# Binding a helix-and-loop surface on a bacterial SWIM-type protein

The binder covers a patch of helices and loops on a bacterial SWIM-type domain-containing protein, where nonpolar side chains lie beside polar groups and exposed backbone. It is a 73-residue minibinder that meets this surface with two helices.

Target sequence: MGQSIEFDVRDPTLVECRVTFVKSGDNLSVFCTCEMGRRQQYCAHRLDILRGDTSGIVSDNVAEAASIGQWAVGTDVYSAMLEIEQCEHRAAEADRRLDEAKLRLGVAMRD

Starting binder: HSRRERMARLRELRRKLAQAIALLKKARRLLRRLEASGDTSARAENRKINLENAIDFFEWQIKRFRREIRELQ

Predicted complex (target, then binder):
């Protein structure tokens, strides 16, 4: 059974874009009308919805975003998204640890 | 943090936690179904890896969200 969900999204620096998720069997296809999406390259509009961030959605169907994760689990698209999430988290933790180390150095240098 | 900011953060964490739990259950069901199918194709092996990785991610995420909620309460 083929299913499709479509969102209108707004980027503060661009006109509205349309993001479309199409589920066909075990496959998920994701399209965006923005320049990067037309080239089938990375774009934040698609990633944000895929990760459950609904802040950019301006269409009336925000609640349908919850279905996207349910559709996407197990797909290569979702696996790539999860890898990005893990990398972002590790980078943030590294930044916190670096800040802590700088603080400890500063304290040590005063003694 | 103001009380308003703390309560808004708690609501968001609880929402994310509920979503992670639902997706974990889905991933586990899909993995069980895939393993029961007996499919040994390259496509099936790739999907198994994707599902196993998703399960690990959600388990980690749930632990993290629960910890953050405890710290804000």
């Amino acid at each position: 059974m083929g299913q499709s969900i479509e969102f209108d999204v707004r980027d503060p620096t661009l006109v509205e874009c349309r993001v479309t998720f199409v589920k066909s069997g075990d496959n998920l296809s994701v399209f965006c009308t923005c320049e990067m999406g037309r080239r089938q390259q990375y774009c934040a509009h698609r990633l944000d919805i895929l990760r459950g961030d609904t802040s950019g959605i301006v269409s009336d169907n925000v609640a349908e975003a919850a279905s996207i994760g349910q559709w996407a689990v197990g797909t290569d698209v979702y696996s790539a998204m999860l890898e990005i999430e893990q990398c972002e988290h590790r980078a943030a933790e590294a930044d916190r640890r670096l800040d802590e180390a700088k603080l400890r150095l500063g304290v040590a240098m005063r003694d | 943090h103001s009380r308003r900011e703390r309560m808004a953060r708690l609501r968001e964490l609880r929402r994310k936690l509920a979503q992670a739990i639902a997706l974990l259950k889905k991933a586990r069901r899909l993995l069980r179904r895939l393993e029961a199918s007996g499919d040994t194709s390259a496509r099936a092996e790739n999907r198994k890896i994707n599902l196993e990785n998703a399960i690990d991610f959600f388990e980690w995420q749930i632990k993290r969200f629960r910890r953050e909620i405890r710290e804000l309460q």

At the start, the binder's first helix rests Leu23 on target Gly69, Gln70 and Val73. Its second helix runs past target Asp26 and the Val73–Gly74 loop, then along the target helix from Asp76 to His89.

All structures and outcomes here are computed rather than measured, and real binding may differ. Each design is built from and compared with the reference, the best design so far, which is initially the starting binder.

## Around the target's Val73–Gly74 loop

Is the L23Q design predicted to be a stronger binder than the reference?

Prediction: No, about equivalent. Binder Gln23 gives up leucine's packing on target Gly69, Gln70 and Val73. Binder Leu51 also loses contact with target Val73, as does binder Phe58 with target Tyr78. The contacts do not explain why these losses cost so little. The reference keeps Leu23.

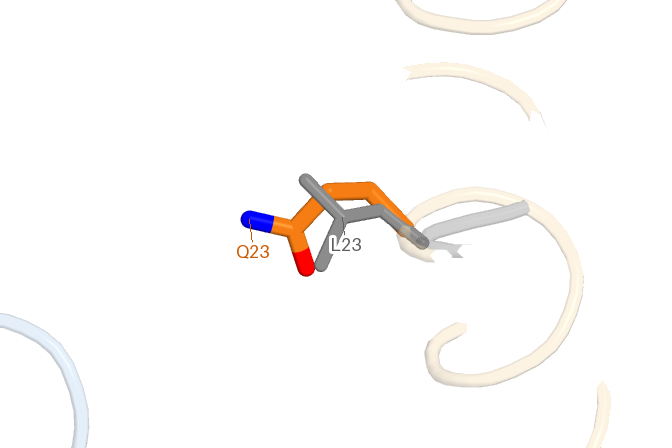
L23Q, with the old binder laid onto the new pose, shows the old side chain in gray and the new in orange; target residues, blue elsewhere, are too distant to be drawn. Only one of the repeated predictions is pictured each time, with dashes for its possible hydrogen bonds; the text counts only contacts that most of the models share.

After L30I+L51K, is the binder expected to bind more or less avidly?

Prediction: Far less avidly, it seems. In the reference, binder Leu51 lies against target Val73 and Gly74, while binder Leu30 grazes that valine. The new design cannot be placed reliably and is dropped. Pressing a charged lysine against a nonpolar patch is a plausible cause, though neither substitution is tested alone.

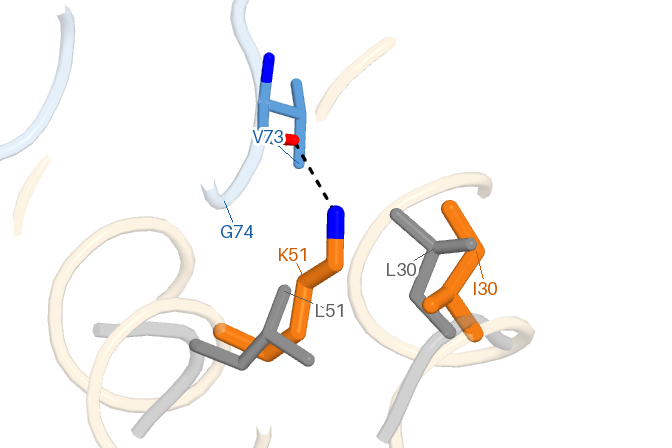
L30I+L51K is shown with target Val73 and Gly74.

Does modelled binding get worse or better with N50Y+W60T?

Prediction: Much worse, most likely. Binder Asn50 hydrogen-bonds to target Asp76, Ser79 and the Gly74 backbone, and binder Trp60 leans on target His89. With both replaced, no dependable pose emerges. Tyrosine may be too bulky for the asparagine's niche, and threonine too short to reach the histidine. Neither is kept.

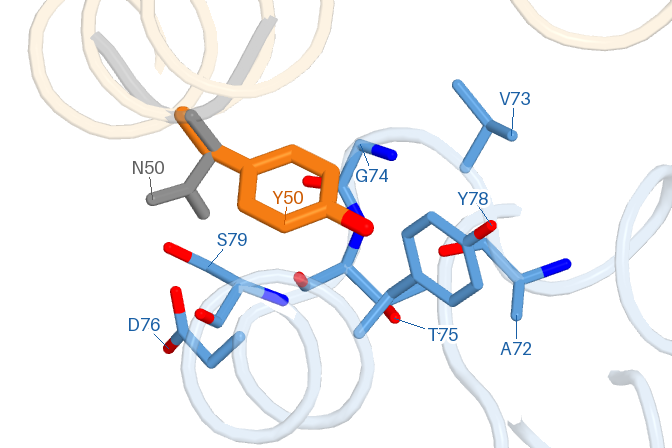
N50Y is laid onto the earlier pose near target Gly74, Thr75, Asp76 and Ser79.

## Target Gln70, Gly52 and Asp26

Does K26V leave the predicted affinity intact?

Prediction: No, it increases. Binder Lys26 only brushes target Gln70, whereas Val26 packs against it. A compact nonpolar side chain probably settles there more readily than a long, flexible, charged one. This design becomes the reference.

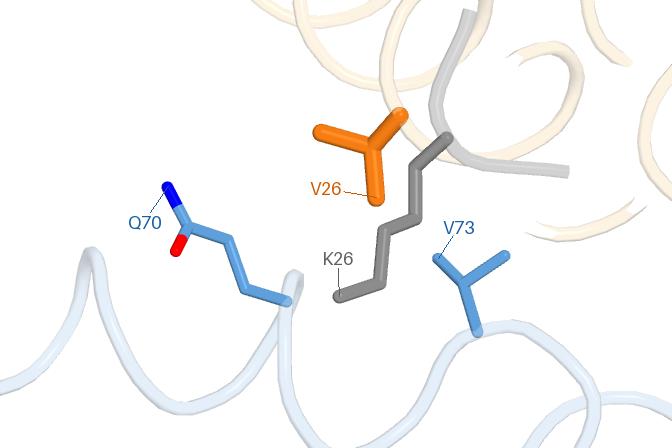
K26V is shown with target Gln70 and Val73.

Would one anticipate Q19M+A27G to bind less well than the reference?

Prediction: No, comparable binding is anticipated. Binder Met19 rests on target Gly52, where Gln19 only skimmed target Arg51 and Gly52. Binder position 27 stays in marginal contact with target Val73. Any packing gain may be small, or offset by glycine's tendency to loosen helices. The reference is unchanged.

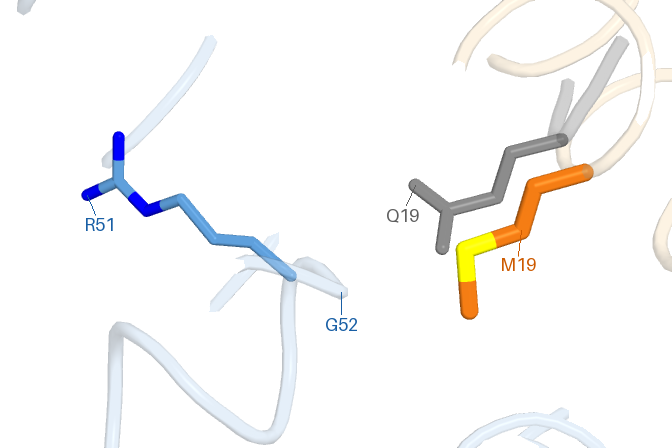
Q19M is shown with target Arg51 and Gly52.

Is the Q19E+R47L design predicted to bind more strongly than the reference?

Prediction: No, far more weakly. Binder Arg47 lies against target Asp26 in the reference, and binder Gln19 sits at the edge of target Arg51 and Gly52. The new design has no trustworthy pose and is set aside. Losing a positive charge beside the aspartate could be responsible, but the added glutamate may contribute.

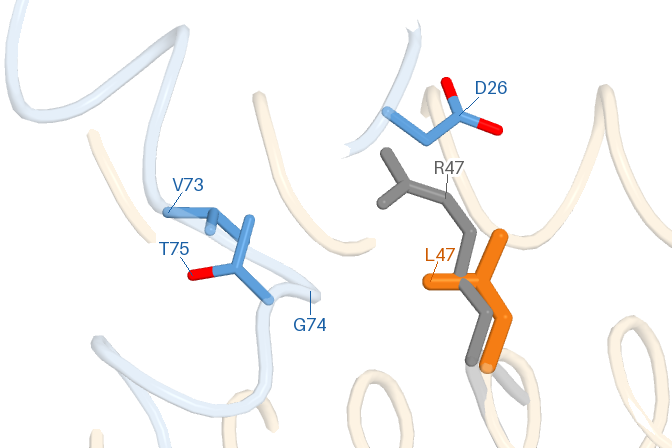
R47L is laid onto the earlier pose near target Asp26, Val73, Gly74 and Thr75.

## The target helix beginning at Asp76

After A27K+N50Q, is binding expected to be more or less avid?

Prediction: Much less avid, it seems. The binder's placement becomes uncertain, and the pair is discarded. Glutamine retains the amide of binder Asn50, but its extra carbon may misalign the hydrogen bonds to target Gly74, Asp76 and Ser79. Lysine could also crowd target Val73, which binder Ala27 only just reaches.

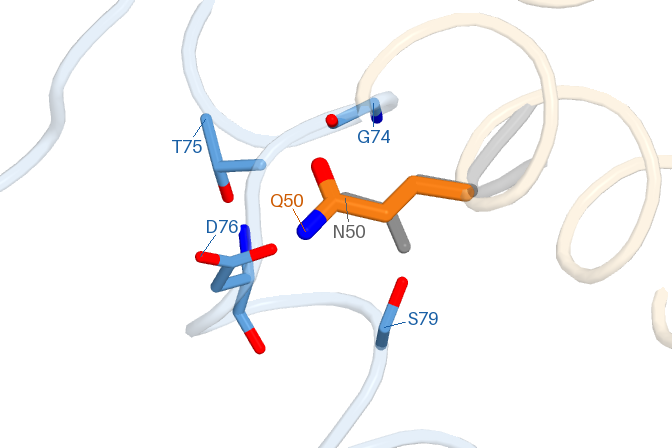
N50Q is laid onto the earlier pose near target Gly74, Thr75, Asp76 and Ser79.

Does modelled binding get worse or better with N50W?

Prediction: Much worse, most likely. This substitution alone leaves the binder without a reliable pose. Tryptophan's large ring presumably neither fits against target Gly74 nor reproduces the small amide's hydrogen bonds to target Gly74, Asp76 and Ser79. A need for exact fit would also account for the tyrosine and glutamine designs. Binder Asn50 stays.

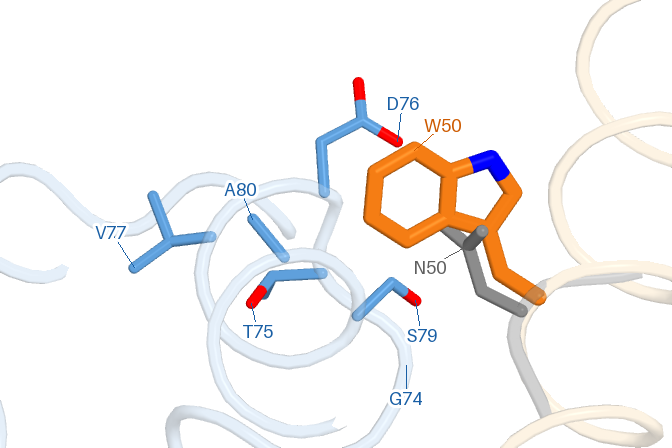
N50W is laid onto the earlier pose near target Gly74, Asp76, Ser79 and Ala80.

Does A54I+W60I leave the predicted affinity intact?

Prediction: No, it drops sharply. Binder Ala54 lightly touches target Leu82, and binder Trp60 covers target His89, but the substituted binder cannot be positioned with confidence. Isoleucine may be too large at the first site and too small at the second. These effects cannot be separated, and neither substitution is retained.

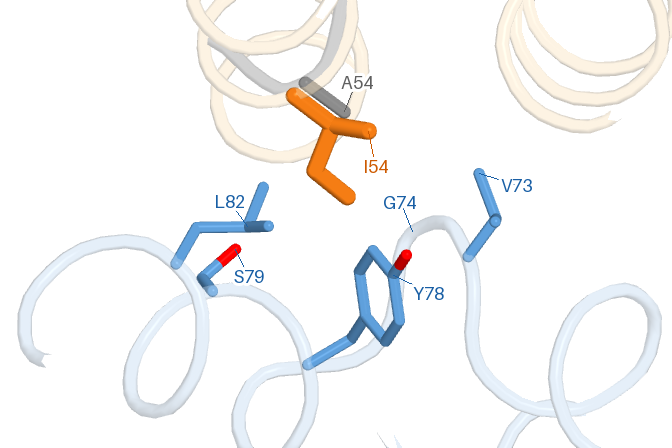
A54I is laid onto the earlier pose near target Tyr78, Ser79 and Leu82.

## The interface rim and target Tyr78

Would one anticipate A22E to bind less well than the reference?

Prediction: No, similar binding is anticipated. Binder Ala22 has no consistent target contact, and Glu22 merely grazes target Gln70. The position probably faces mostly solvent, where a charge is easily accommodated. The reference keeps alanine.

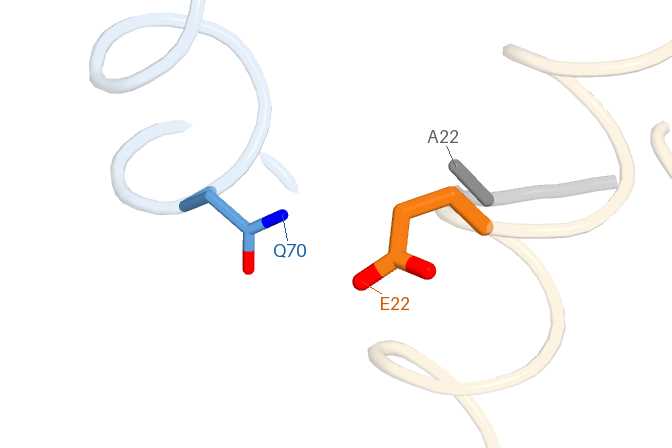
A22E is shown with target Gln70.

Is the R47N+Q61M design predicted to be a stronger binder than the reference?

Prediction: No, far weaker. No convincing pose is found, and the reference stands. Binder Gln61 has no lasting target contact to lose, so suspicion falls on binder Arg47, which meets target Asp26. Both designs that remove this arginine fare badly, although each carries a second substitution.

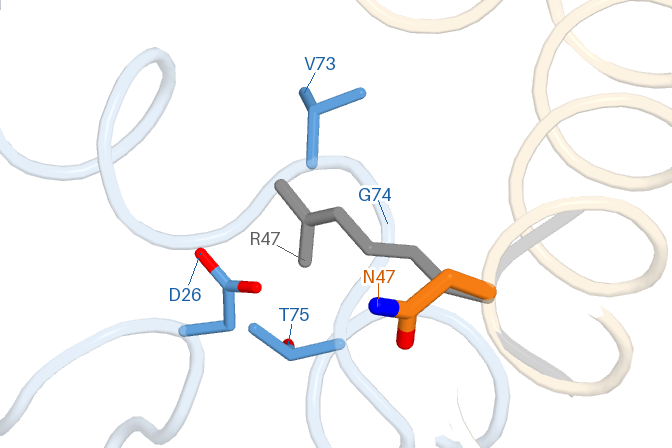
R47N is laid onto the earlier pose near target Asp26, Val73, Gly74 and Thr75.

After L30E+F58H, is the binder expected to bind more or less avidly?

Prediction: More avidly, it seems. Binder His58 hydrogen-bonds to target Tyr78, where Phe58 offered only packing. Binder Glu30 trades leucine's faint contact with target Val73 for a normally unfavorable place near the like-charged target Asp26. Meanwhile, binder Arg33 gains a salt bridge to that aspartate, and binder Val26 gains packing on target Val73. These gains may outweigh the repulsion, but neither substitution can be credited alone. Both enter the reference.

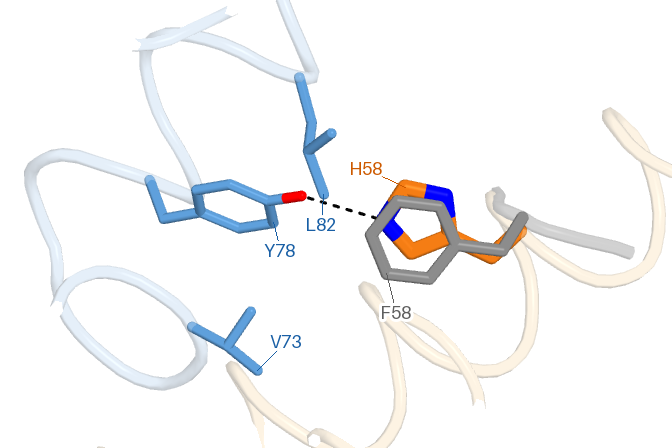
F58H is shown with target Val73, Tyr78 and Leu82.

## The ends of the patch, at target Gly52 and His89

Does modelled binding get worse or better with Q19R+F65L?

Prediction: Better, most likely. Where binder Gln19 made only glancing contact, Arg19 hydrogen-bonds to the backbone of target Leu50 and Arg51 and lies along target Arg51 and Gly52. Binder Leu23 gains packing on target Gln70 and Val73, while binder Val26 loses its hold on that valine. Neither residue at binder position 65 makes steady target contact, so arginine's reach and hydrogen-bond donors are the likelier, though unproven, explanation. Both substitutions are carried forward.

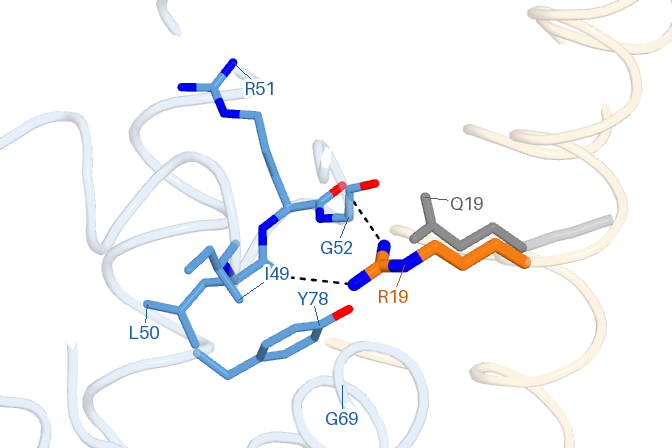
Q19R is shown with nearby target residues, including Leu50, Arg51 and Gly52.

Does R15K+R64Y leave the predicted affinity intact?

Prediction: Yes, essentially intact. Binder Lys15 loses arginine's hydrogen bond to the backbone of target Gly52, while binder Tyr64 rests on target His89, as Arg64 does. The lost bond may matter little, or the tyrosine may compensate. The reference keeps both arginines.

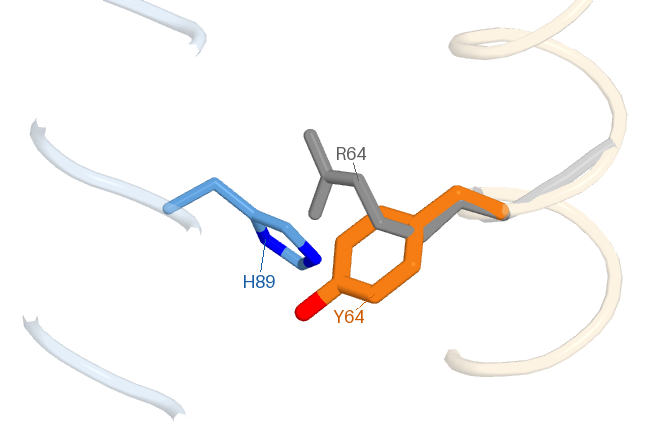
R64Y is shown with target His89.

## The binder's first helix against target Gln70

Would one anticipate L23E to bind less well than the reference?

Prediction: Yes, much weaker binding is anticipated. Binder Leu23 nestles against target Gly69, Gln70 and Val73, and with glutamate the pose becomes unreliable. Similarly sized glutamine is tolerated here, albeit in an earlier reference, so burying a charge probably costs more than losing the packing. Leucine stays.

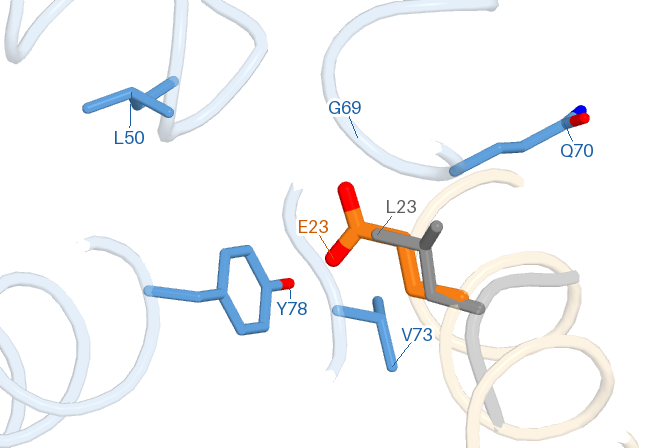
L23E is laid onto the earlier pose near target Leu50, Gly69, Gln70, Val73 and Tyr78.

Is the V26N design predicted to be a stronger binder than the reference?

Prediction: No, weaker. Binder Val26 now touches target Gln70 only lightly, and Asn26 adds a hydrogen bond to its backbone, so the contacts alone do not explain the decline. Asparagine's poor helix propensity, or the cost of stripping water from its amide, may outweigh the bond. Valine is retained.

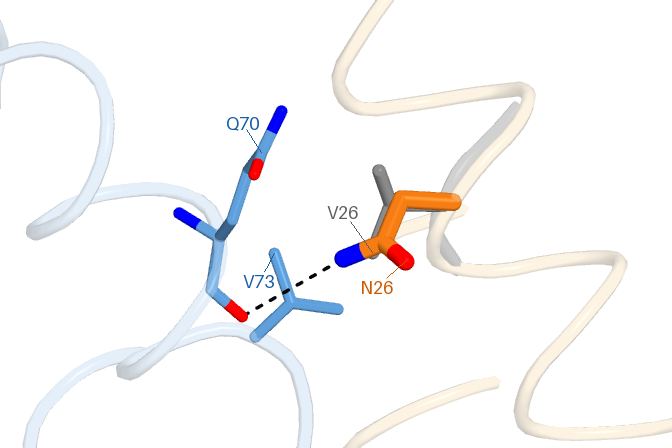
V26N is shown with target Gln70 and Val73.

## The interface as a whole

The best design carries Q19R+K26V+L30E+F58H+F65L. It is predicted to bind far better than the starting binder, with a confidently modelled interface.

Final binder: HSRRERMARLRELRRKLARAIALLKVARRELRRLEASGDTSARAENRKINLENAIDFHEWQIKRLRREIRELQ

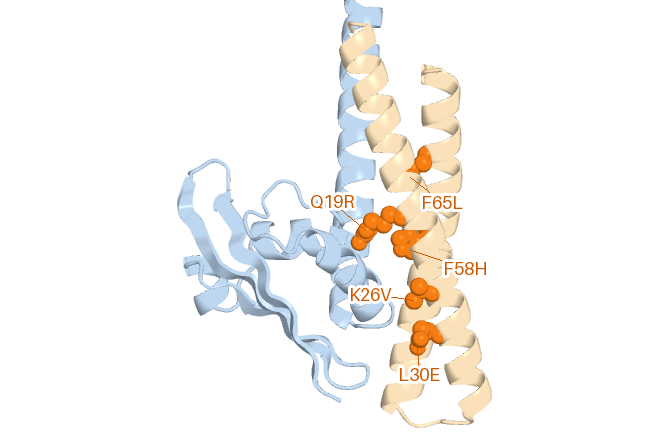
The final complex shows the target in pale blue and the binder in pale orange, with side chains that differ from the start as orange spheres.

On the binder's second helix, the predictions favor Asn50, whose small amide bonds to target Gly74, Asp76 and Ser79. Paired substitutions suggest keeping positive Arg47, which ends up salt-bridged to target Asp26, along with nonpolar Leu51, small Ala54 and aromatic Trp60 on the binder. They also point to a hydrogen-bonding His58 opposite target Tyr78. Binder Asn46 and Phe57 contact the same target helix but are untested.

On the binder's first helix, the predictions favor an uncharged residue such as leucine at 23 and compact, nonpolar valine at 26. A long hydrogen-bond donor at 19, reaching the backbone of target Leu50 and Arg51, probably helps too.

They argue most clearly against bulk at binder position 50 and negative charge at 23 and, less certainly, against charge at 51 or a neutral residue at 47. As binder Asn26 shows, an extra hydrogen bond does not by itself improve predicted binding.